User: The target is an HPt domain-containing protein from Novosphingobium.

Target sequence: MSEQLSRLAAIRTRFLERLEAQRLVLERSSRLEGANSEVHDIVHKIAGMAGSLGFPDLSAAASAVDMLLVNDNTVNLPGTPQFNRLMKQIETDLATR

Starting binder: MKIEEAKKVVKILVEELKKLPPDSPEFGKILYQALLLKAQLKESGEYESIHKKFQEELGKILKEKDFKGFDEDFLELIKILIQ

The predicted pose of the binder on its target:
Amino acid sequence: MSEQLSRLAAIRTRFLERLEAQRLVLERSSRLEGANSEVHDIVHKIAGMAGSLGFPDLSAAASAVDMLLVNDNTVNLPGTPQFNRLMKQIETDLATR
Amino acid sequence: MKIEEAKKVVKILVEELKKLPPDSPEFGKILYQALLLKAQLKESGEYESIHKKFQEELGKILKEKDFKGFDEDFLELIKILIQ
Repeated sequence: MSEQLSRLAAIRTRFLERLEAQRLVLERSSRLEGANSEVHDIVHKIAGMAGSLGFPDLSAAASAVDMLLVNDNTVNLPGTPQFNRLMKQIETDLATR
Repeated sequence: MKIEEAKKVVKILVEELKKLPPDSPEFGKILYQALLLKAQLKESGEYESIHKKFQEELGKILKEKDFKGFDEDFLELIKILIQ
């Protein structure tokens, strides 16, 4: 069991390392005209993985932005409460790791 | 944890994983709880029969679900849970 917990911890660490880099991409790309498709891909990956690693609030926040982009891929993301909640949740989970 | 409490939690987690779509956020949340509980039950021989039943039920349910296109690390979590 210790080996399986180590495997889980390794997966969680890789996820958080990716999340740290993804935060920077999300900040830049959300402000660029025509870049919502890249943001959508990142958000979808976060939504799919976060809950299974013990980040349920992050998963919910990412899912809300994912749905927003499914409905309107041209939305001004920095102007939406969903995107701002997601960015705040990313900061929180990285700071409390 | 009391043995009767562990049996109840195992039953709840198994039923939730059975009914939830694998791509839902709720499924991931329950999967994480199952990973933690399974590890806890394996720490002590006191829970050996509960752990074995949990592992058997998880294997039965999760092998029937479709994970086509899922992230490799997510699939690794599934393997950890059913091994």

Advisor: All the structures and binding changes described here come from computation, not from measurement.

User: What does Y32→F/F74→Y do to the binder?

Advisor: Predicted binding is much weaker. In the binder's helix 2, F32 still lies against target S52, L53 and G54, as the tyrosine does. In helix 4, Y74 keeps the phenylalanine's contact with target M49 but loses S52. One ring sheds a hydroxyl and the other gains one, and either could be responsible. The starting sequence remains the working design.

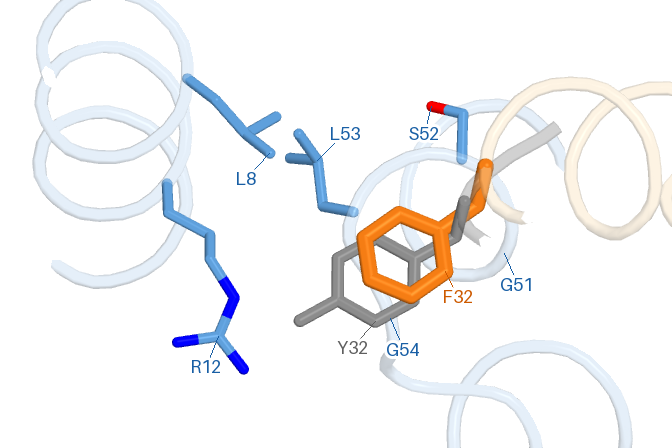
Y32→F near target S52, L53 and G54, with the old side chain in gray, the new one in orange and target residues in blue. Dashes in these pictures mark polar contacts in a single prediction; the text counts only contacts that most of the models share.

User: What about K63→A/L77→V?

Advisor: This mutant is predicted to bind more tightly and becomes the working design. Position 63, in helix 3, has no lasting contact either way. In helix 4, L77 touches target I11, S52 and L53, whereas the shorter valine keeps only I11. Meanwhile, binder P25 reaches target S63 and binder L35 reaches target L8. A smaller side chain may let the helices settle differently, though the two mutations share the credit.

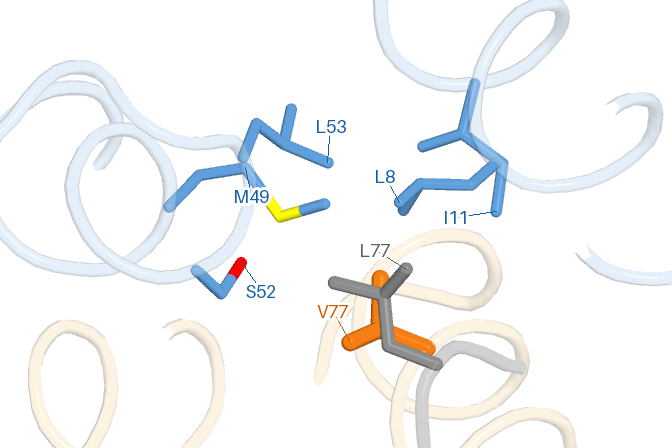
L77→V beside target I11, S52 and L53.

User: And K29→N, in helix 2?

Advisor: Predicted binding is stronger, so N29 joins the working design. The lysine only grazes target G51 and S52, and the asparagine brushes those along with P56 and S59. A short, neutral side chain may suit this stretch of small residues, but such light contacts do not fully explain the gain.

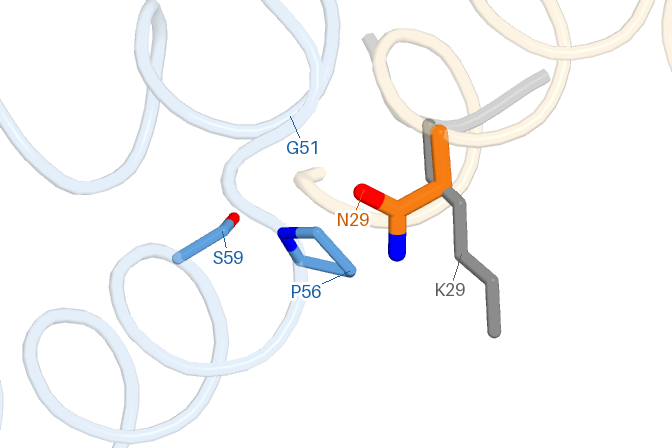
K29→N near target G51, P56 and S59.

User: How does L31→F fare in the same helix?

Advisor: It is predicted to bind far more weakly. The leucine makes only glancing contact with target S52, and with phenylalanine the complex cannot be modelled reliably. The ring might disturb the binder's own packing, but the contacts give no answer.

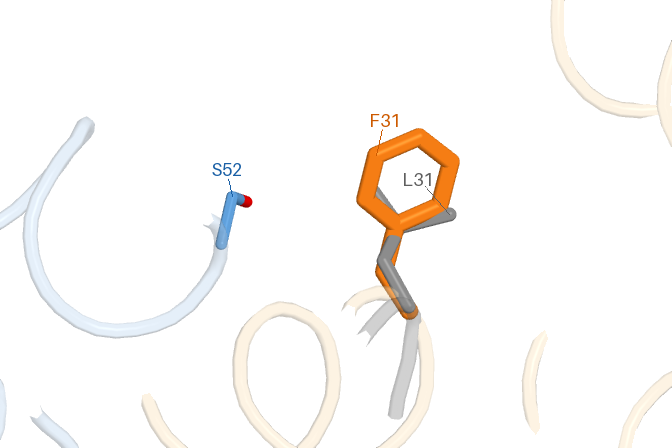
L31→F beside target S52.

User: What happens with F74→Y/I80→V?

Advisor: Predicted binding is weaker. Y74 touches target M49 and S52 just as F74 does. In helix 4, I80 rests on target Q4, R7 and L8, while valine keeps Q4 and R7 and forms a backbone hydrogen bond to Q4, but loses L8. That lost hydrophobic contact may matter, although F74→Y is now common to two weaker mutants.

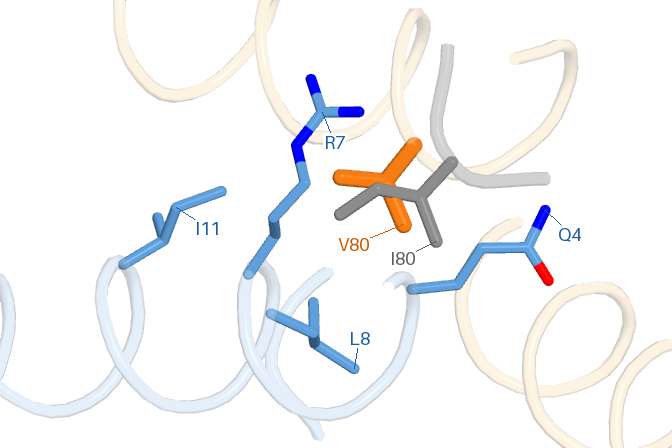
I80→V among target Q4, R7, L8 and I11.

User: Suppose the only mutation is Y32→S.

Advisor: Predicted binding becomes much weaker. Tyrosine covers target S52, L53 and G54, and the serine mutant has no dependable bound arrangement. Serine is probably too short to engage that patch.

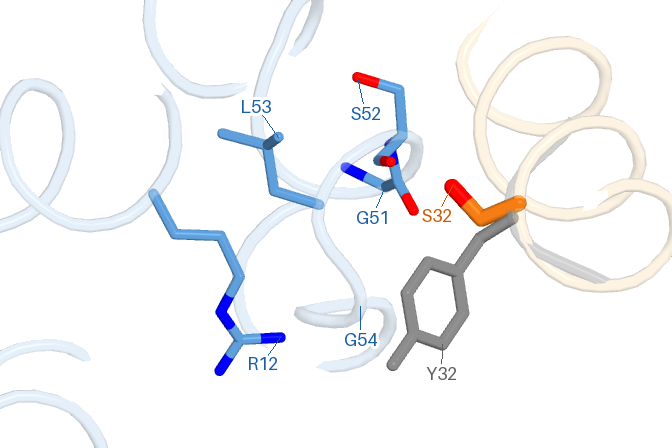
Y32→S laid onto the working design's pose, near target S52, L53 and G54.

User: What comes of N29→Q/D73→W?

Advisor: The pair is predicted to bind much more weakly. Q29 trades the asparagine's light contacts for packing on target P56. In helix 4, D73 touches target I11 and forms salt bridges with R14 and R18. Tryptophan lies against those residues and F15, but has no charge to pair with the arginines.

The binder also shifts. Its D23, Y32 and A39 pick up target H44, L8 and L5, respectively, while its L35 leaves L8, its K42 leaves M1 and its E76 loses a salt bridge to R7. The new packing apparently cannot make up for the lost charge pairs.

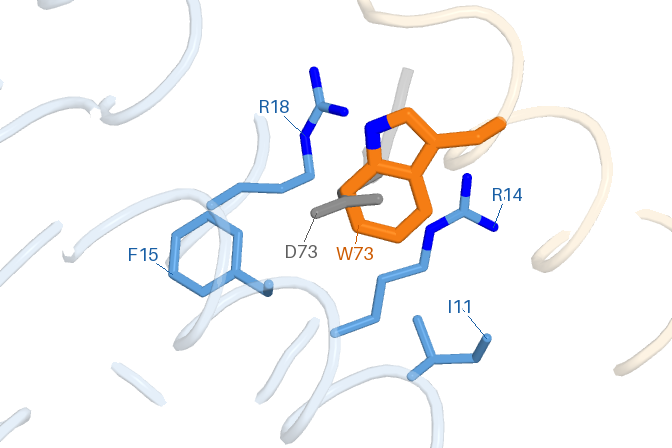
D73→W by target I11, R14, F15 and R18, with the old binder laid onto the new pose.

User: How about Y32→Q/I80→Q?

Advisor: Predicted binding is far weaker, and the binder's placement becomes uncertain. Flexible, polar glutamines replace both the ring over target S52, L53 and G54 and the isoleucine against Q4, R7 and L8. Losing nonpolar surface at both sites is a plausible cause.

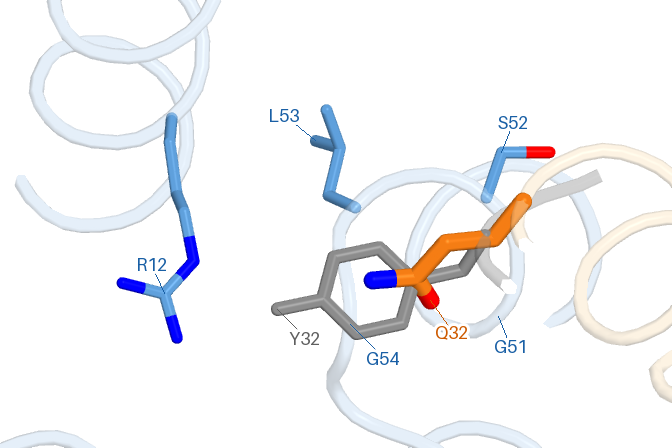
Y32→Q near target S52, L53 and G54.

User: And D73→H/E76→Y, both in helix 4?

Advisor: This mutant is predicted to bind much more weakly, with no trustworthy model of the complex. In the working design, both acids touch target I11, with D73 pairing with R14 and R18, and E76 with R7. Replacing them with rings probably leaves these arginines without good charge partners.

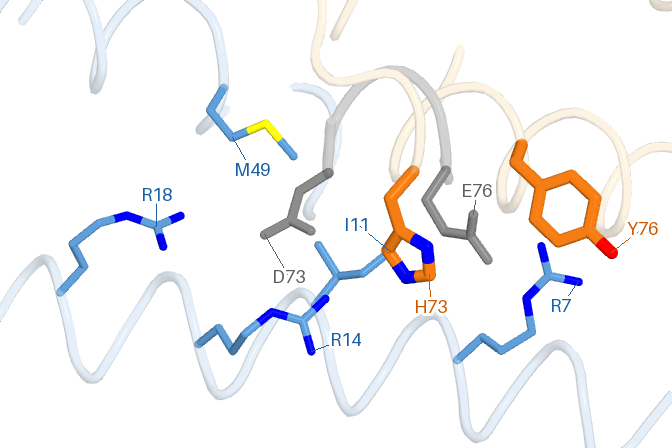
D73→H/E76→Y laid onto the working design's pose, near target R7, I11, R14 and R18.

User: What does I80→Y/Q83→D give?

Advisor: Much weaker predicted binding, and no clear docking position. I80 normally fits against target Q4, R7 and L8, while Q83, at the binder's tail, hydrogen-bonds to R7. Aspartate could in principle pair with that arginine, so the bulky tyrosine is the likelier problem.

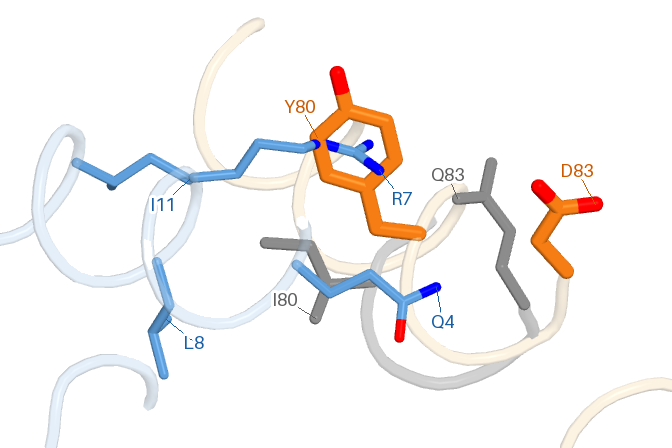
I80→Y/Q83→D laid onto the working design's pose, near target Q4, R7 and L8.

User: What about A39→Q, in helix 2?

Advisor: Predicted binding is essentially unchanged. The alanine has no persistent contact in the working design, while glutamine reaches target M1. Touching the possibly mobile end of a chain seems to add little, and A39 stays.

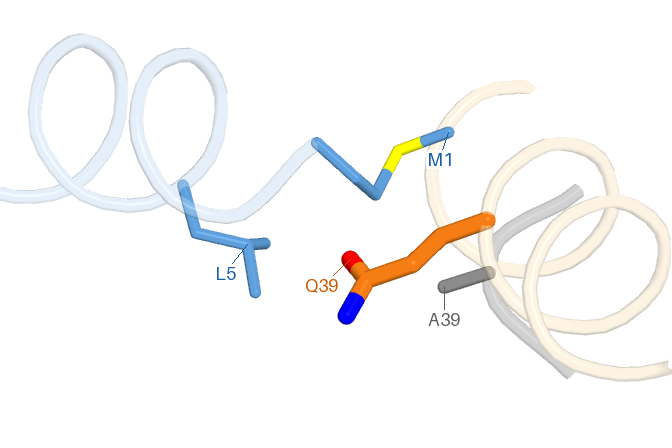
A39→Q near target M1 and L5.

User: How does K42→R/D73→N turn out?

Advisor: It is predicted to bind far more weakly. In helix 2, R42 keeps the lysine's contact with target M1 and adds a hydrogen bond to Q4. N73 touches target I11 and M49 and hydrogen-bonds to R14, but the aspartate's salt bridges to R14 and R18 are gone, even though binder D71 now pairs with R18. Asparagine is close to aspartate in shape, which suggests that charge matters here, although K42→R could contribute.

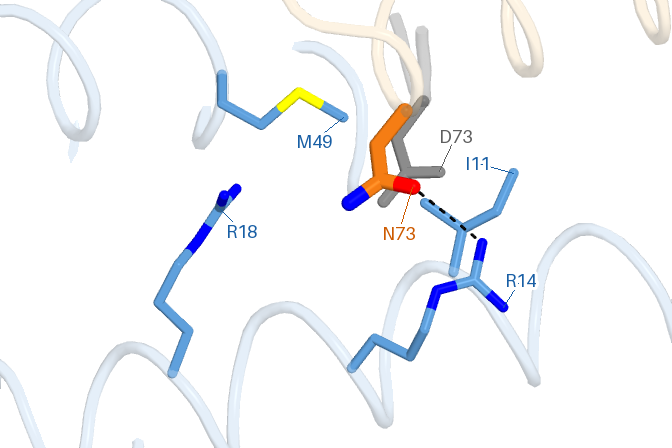
D73→N among target I11, R14, R18 and M49.

User: And N29→R/V77→L?

Advisor: Predicted binding is weaker. Where asparagine only skims the surface, R29 packs against target G51 and P56 and hydrogen-bonds to S59. Leucine at 77 regains target S52 and L53 alongside I11, but binder L35 and I80 both lose target L8. The larger residue may hold its neighbours away from L8, though a long, positive side chain also returns to position 29.

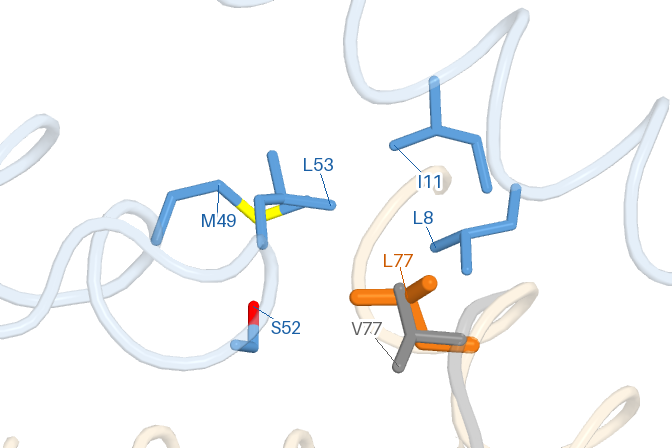
V77→L among target L8, I11, S52 and L53.

User: What is the effect of E76→D/I80→F?

Advisor: The mutant is predicted to bind much more weakly, and how it would sit on the target is unresolved. Aspartate keeps the charge of E76 but may be too short to pair with target R7 and cover I11. Phenylalanine may crowd the space that I80 fills by Q4, R7 and L8.

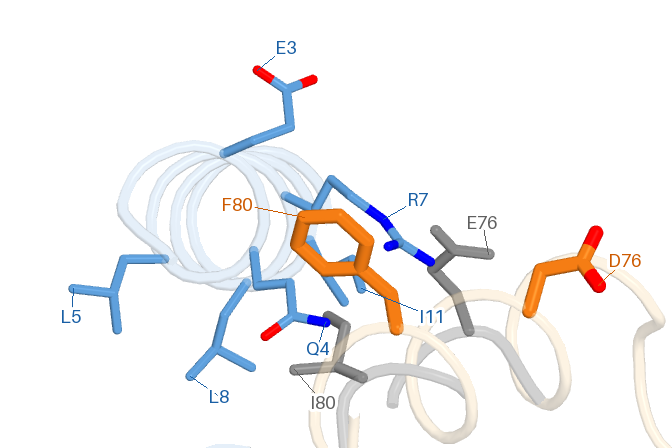
E76→D/I80→F laid onto the working design's pose, near target Q4, R7, L8 and I11.

User: What about V14→I/Y32→N?

Advisor: Predicted binding stays about the same, and neither mutation is carried forward. Position 14, in helix 1, has no regular target contact before or after. N32 gives up the tyrosine's contacts with target L53 and G54, but still touches S52 and hydrogen-bonds to its backbone. That bond may offset the lost packing, so a ring does not appear essential. Serine and glutamine may have the wrong reach to do the same.

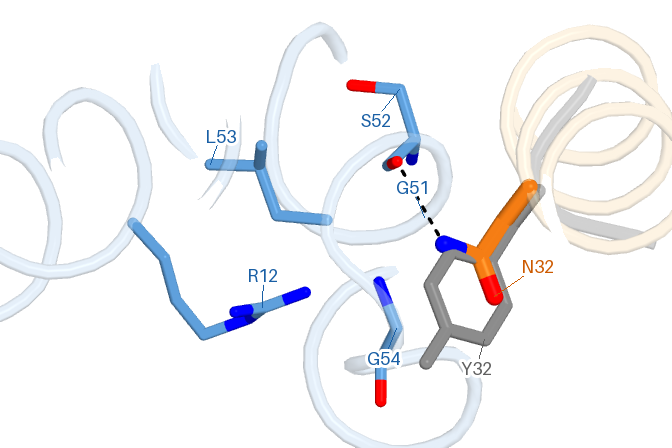
Y32→N near target S52, L53 and G54.

User: How does L35→P/V77→A do?

Advisor: Predicted binding is far weaker. Proline loses the leucine's contact with target L8, while A77 still touches I11, as valine does. Binder D71 and L81 gain contacts with target M49 and S52, respectively. However, the backbone hydrogen bond from binder G28 to target S52 disappears, along with K42's contact with M1 and Q83's bond to R7. Proline tends to disrupt helices and may distort helix 2, though the alanine's share is unknown.

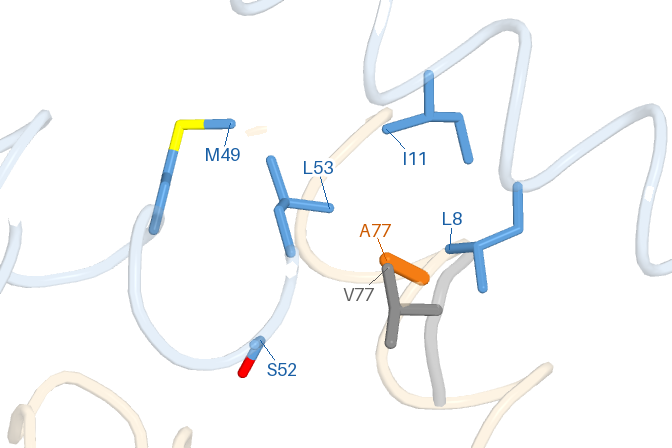
V77→A among target L8, I11, M49 and S52.

User: And L35→V/Q83→D?

Advisor: This mutant is predicted to bind more tightly and becomes the working design. D83 turns the glutamine's hydrogen bond to target R7 into a salt bridge. V35 only brushes target L5 and L8, where leucine packs against L8. Binder Y32 and V77 now reach L8 and A39 reaches L5, while V77 leaves I11 and K42 leaves M1. Either the charge pair or the repacking could explain the gain. The result also points to I80→Y as the trouble in the earlier mutant carrying D83.

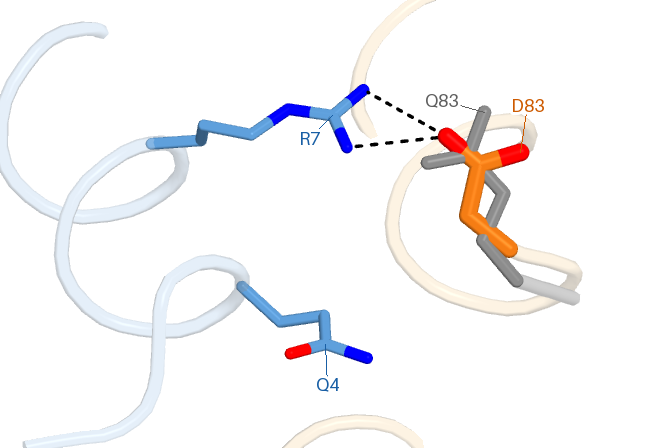
Q83→D beside target Q4 and R7.

User: What does N29→I/G59→R change?

Advisor: Predicted binding is about level, so the working design stands. N29 now rests on target P56, and isoleucine adds G51 to that contact. Binder position 59, in helix 3, makes no sustained contact as glycine or arginine. Position 29 seems to accept a nonpolar side chain without clear benefit.

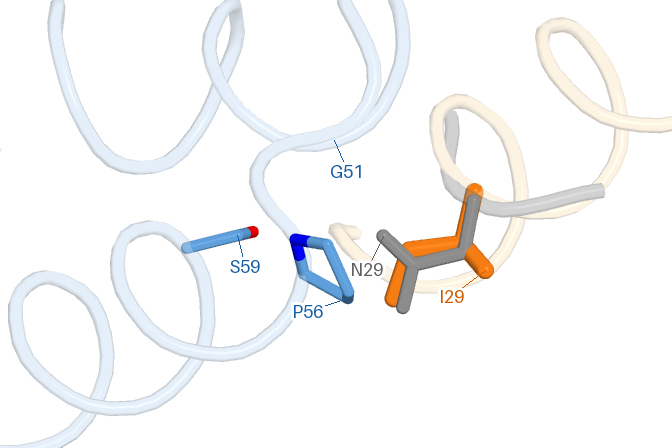
N29→I near target G51, P56 and S59.

User: What about A39→Q/D73→E?

Advisor: Predicted binding is weaker. Q39 keeps the alanine's contact with target L5 and adds a hydrogen bond to S2. Like aspartate, E73 touches target I11 and M49 and forms salt bridges with R14 and R18, so the contacts do not explain the loss. A39→Q makes little difference in an earlier design, which casts suspicion on the longer, more flexible glutamate.

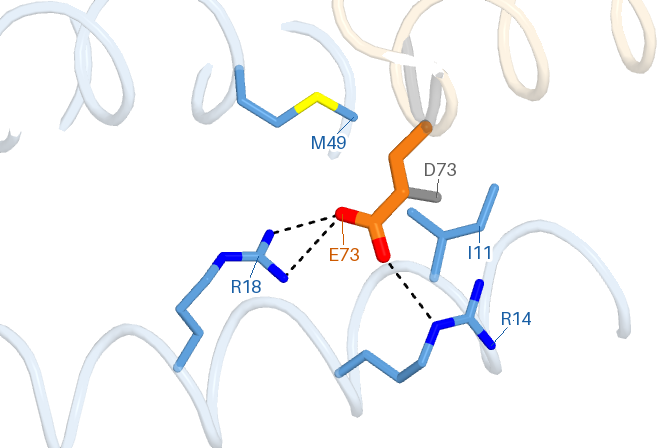
D73→E among target I11, R14, R18 and M49.

User: Which design comes out best overall?

Advisor: The one carrying K29→N/L35→V/K63→A/L77→V/Q83→D. It is predicted to bind much more tightly than the start, and its interface is modelled with confidence.

Final binder: MKIEEAKKVVKILVEELKKLPPDSPEFGNILYQAVLLKAQLKESGEYESIHKKFQEELGKILAEKDFKGFDEDFLEVIKILID

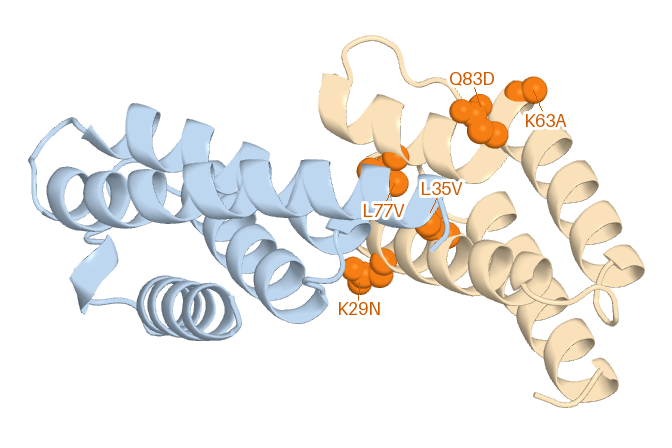
The whole final complex, with the target in pale blue, the binder in pale orange and side chains that differ from the start as orange spheres.

User: So what does this target want from a binder?

Advisor: The predictions favor acids facing the target's arginines: D73 for R14 and R18, and E76 and D83 for R7. Every mutant replacing D73 or E76 has weaker predicted binding, even with the charge kept, though each carries a second mutation.

They also favor closely fitting hydrophobic side chains, with F74 on target M49 and S52, V77 on L8 and S52, and I80 against Q4, R7 and L8. In helix 2, Y32 covers target L8 and S52 through G54, although an asparagine that bonds to the S52 backbone appears tolerated. Binder G28 makes its own backbone hydrogen bond to S52, a neutral residue at 29 suits target P56, and small residues at 35 and 39 suffice near L5 and L8.

The clearest things to avoid are phenylalanine at 31 and serine at 32. Paired mutations also argue against proline at 35, tyrosine at 74, rings or glutamine at 80, and loss of the charge at 73. Extra contacts alone are a poor guide, since several mutants gain them without any rise in predicted affinity.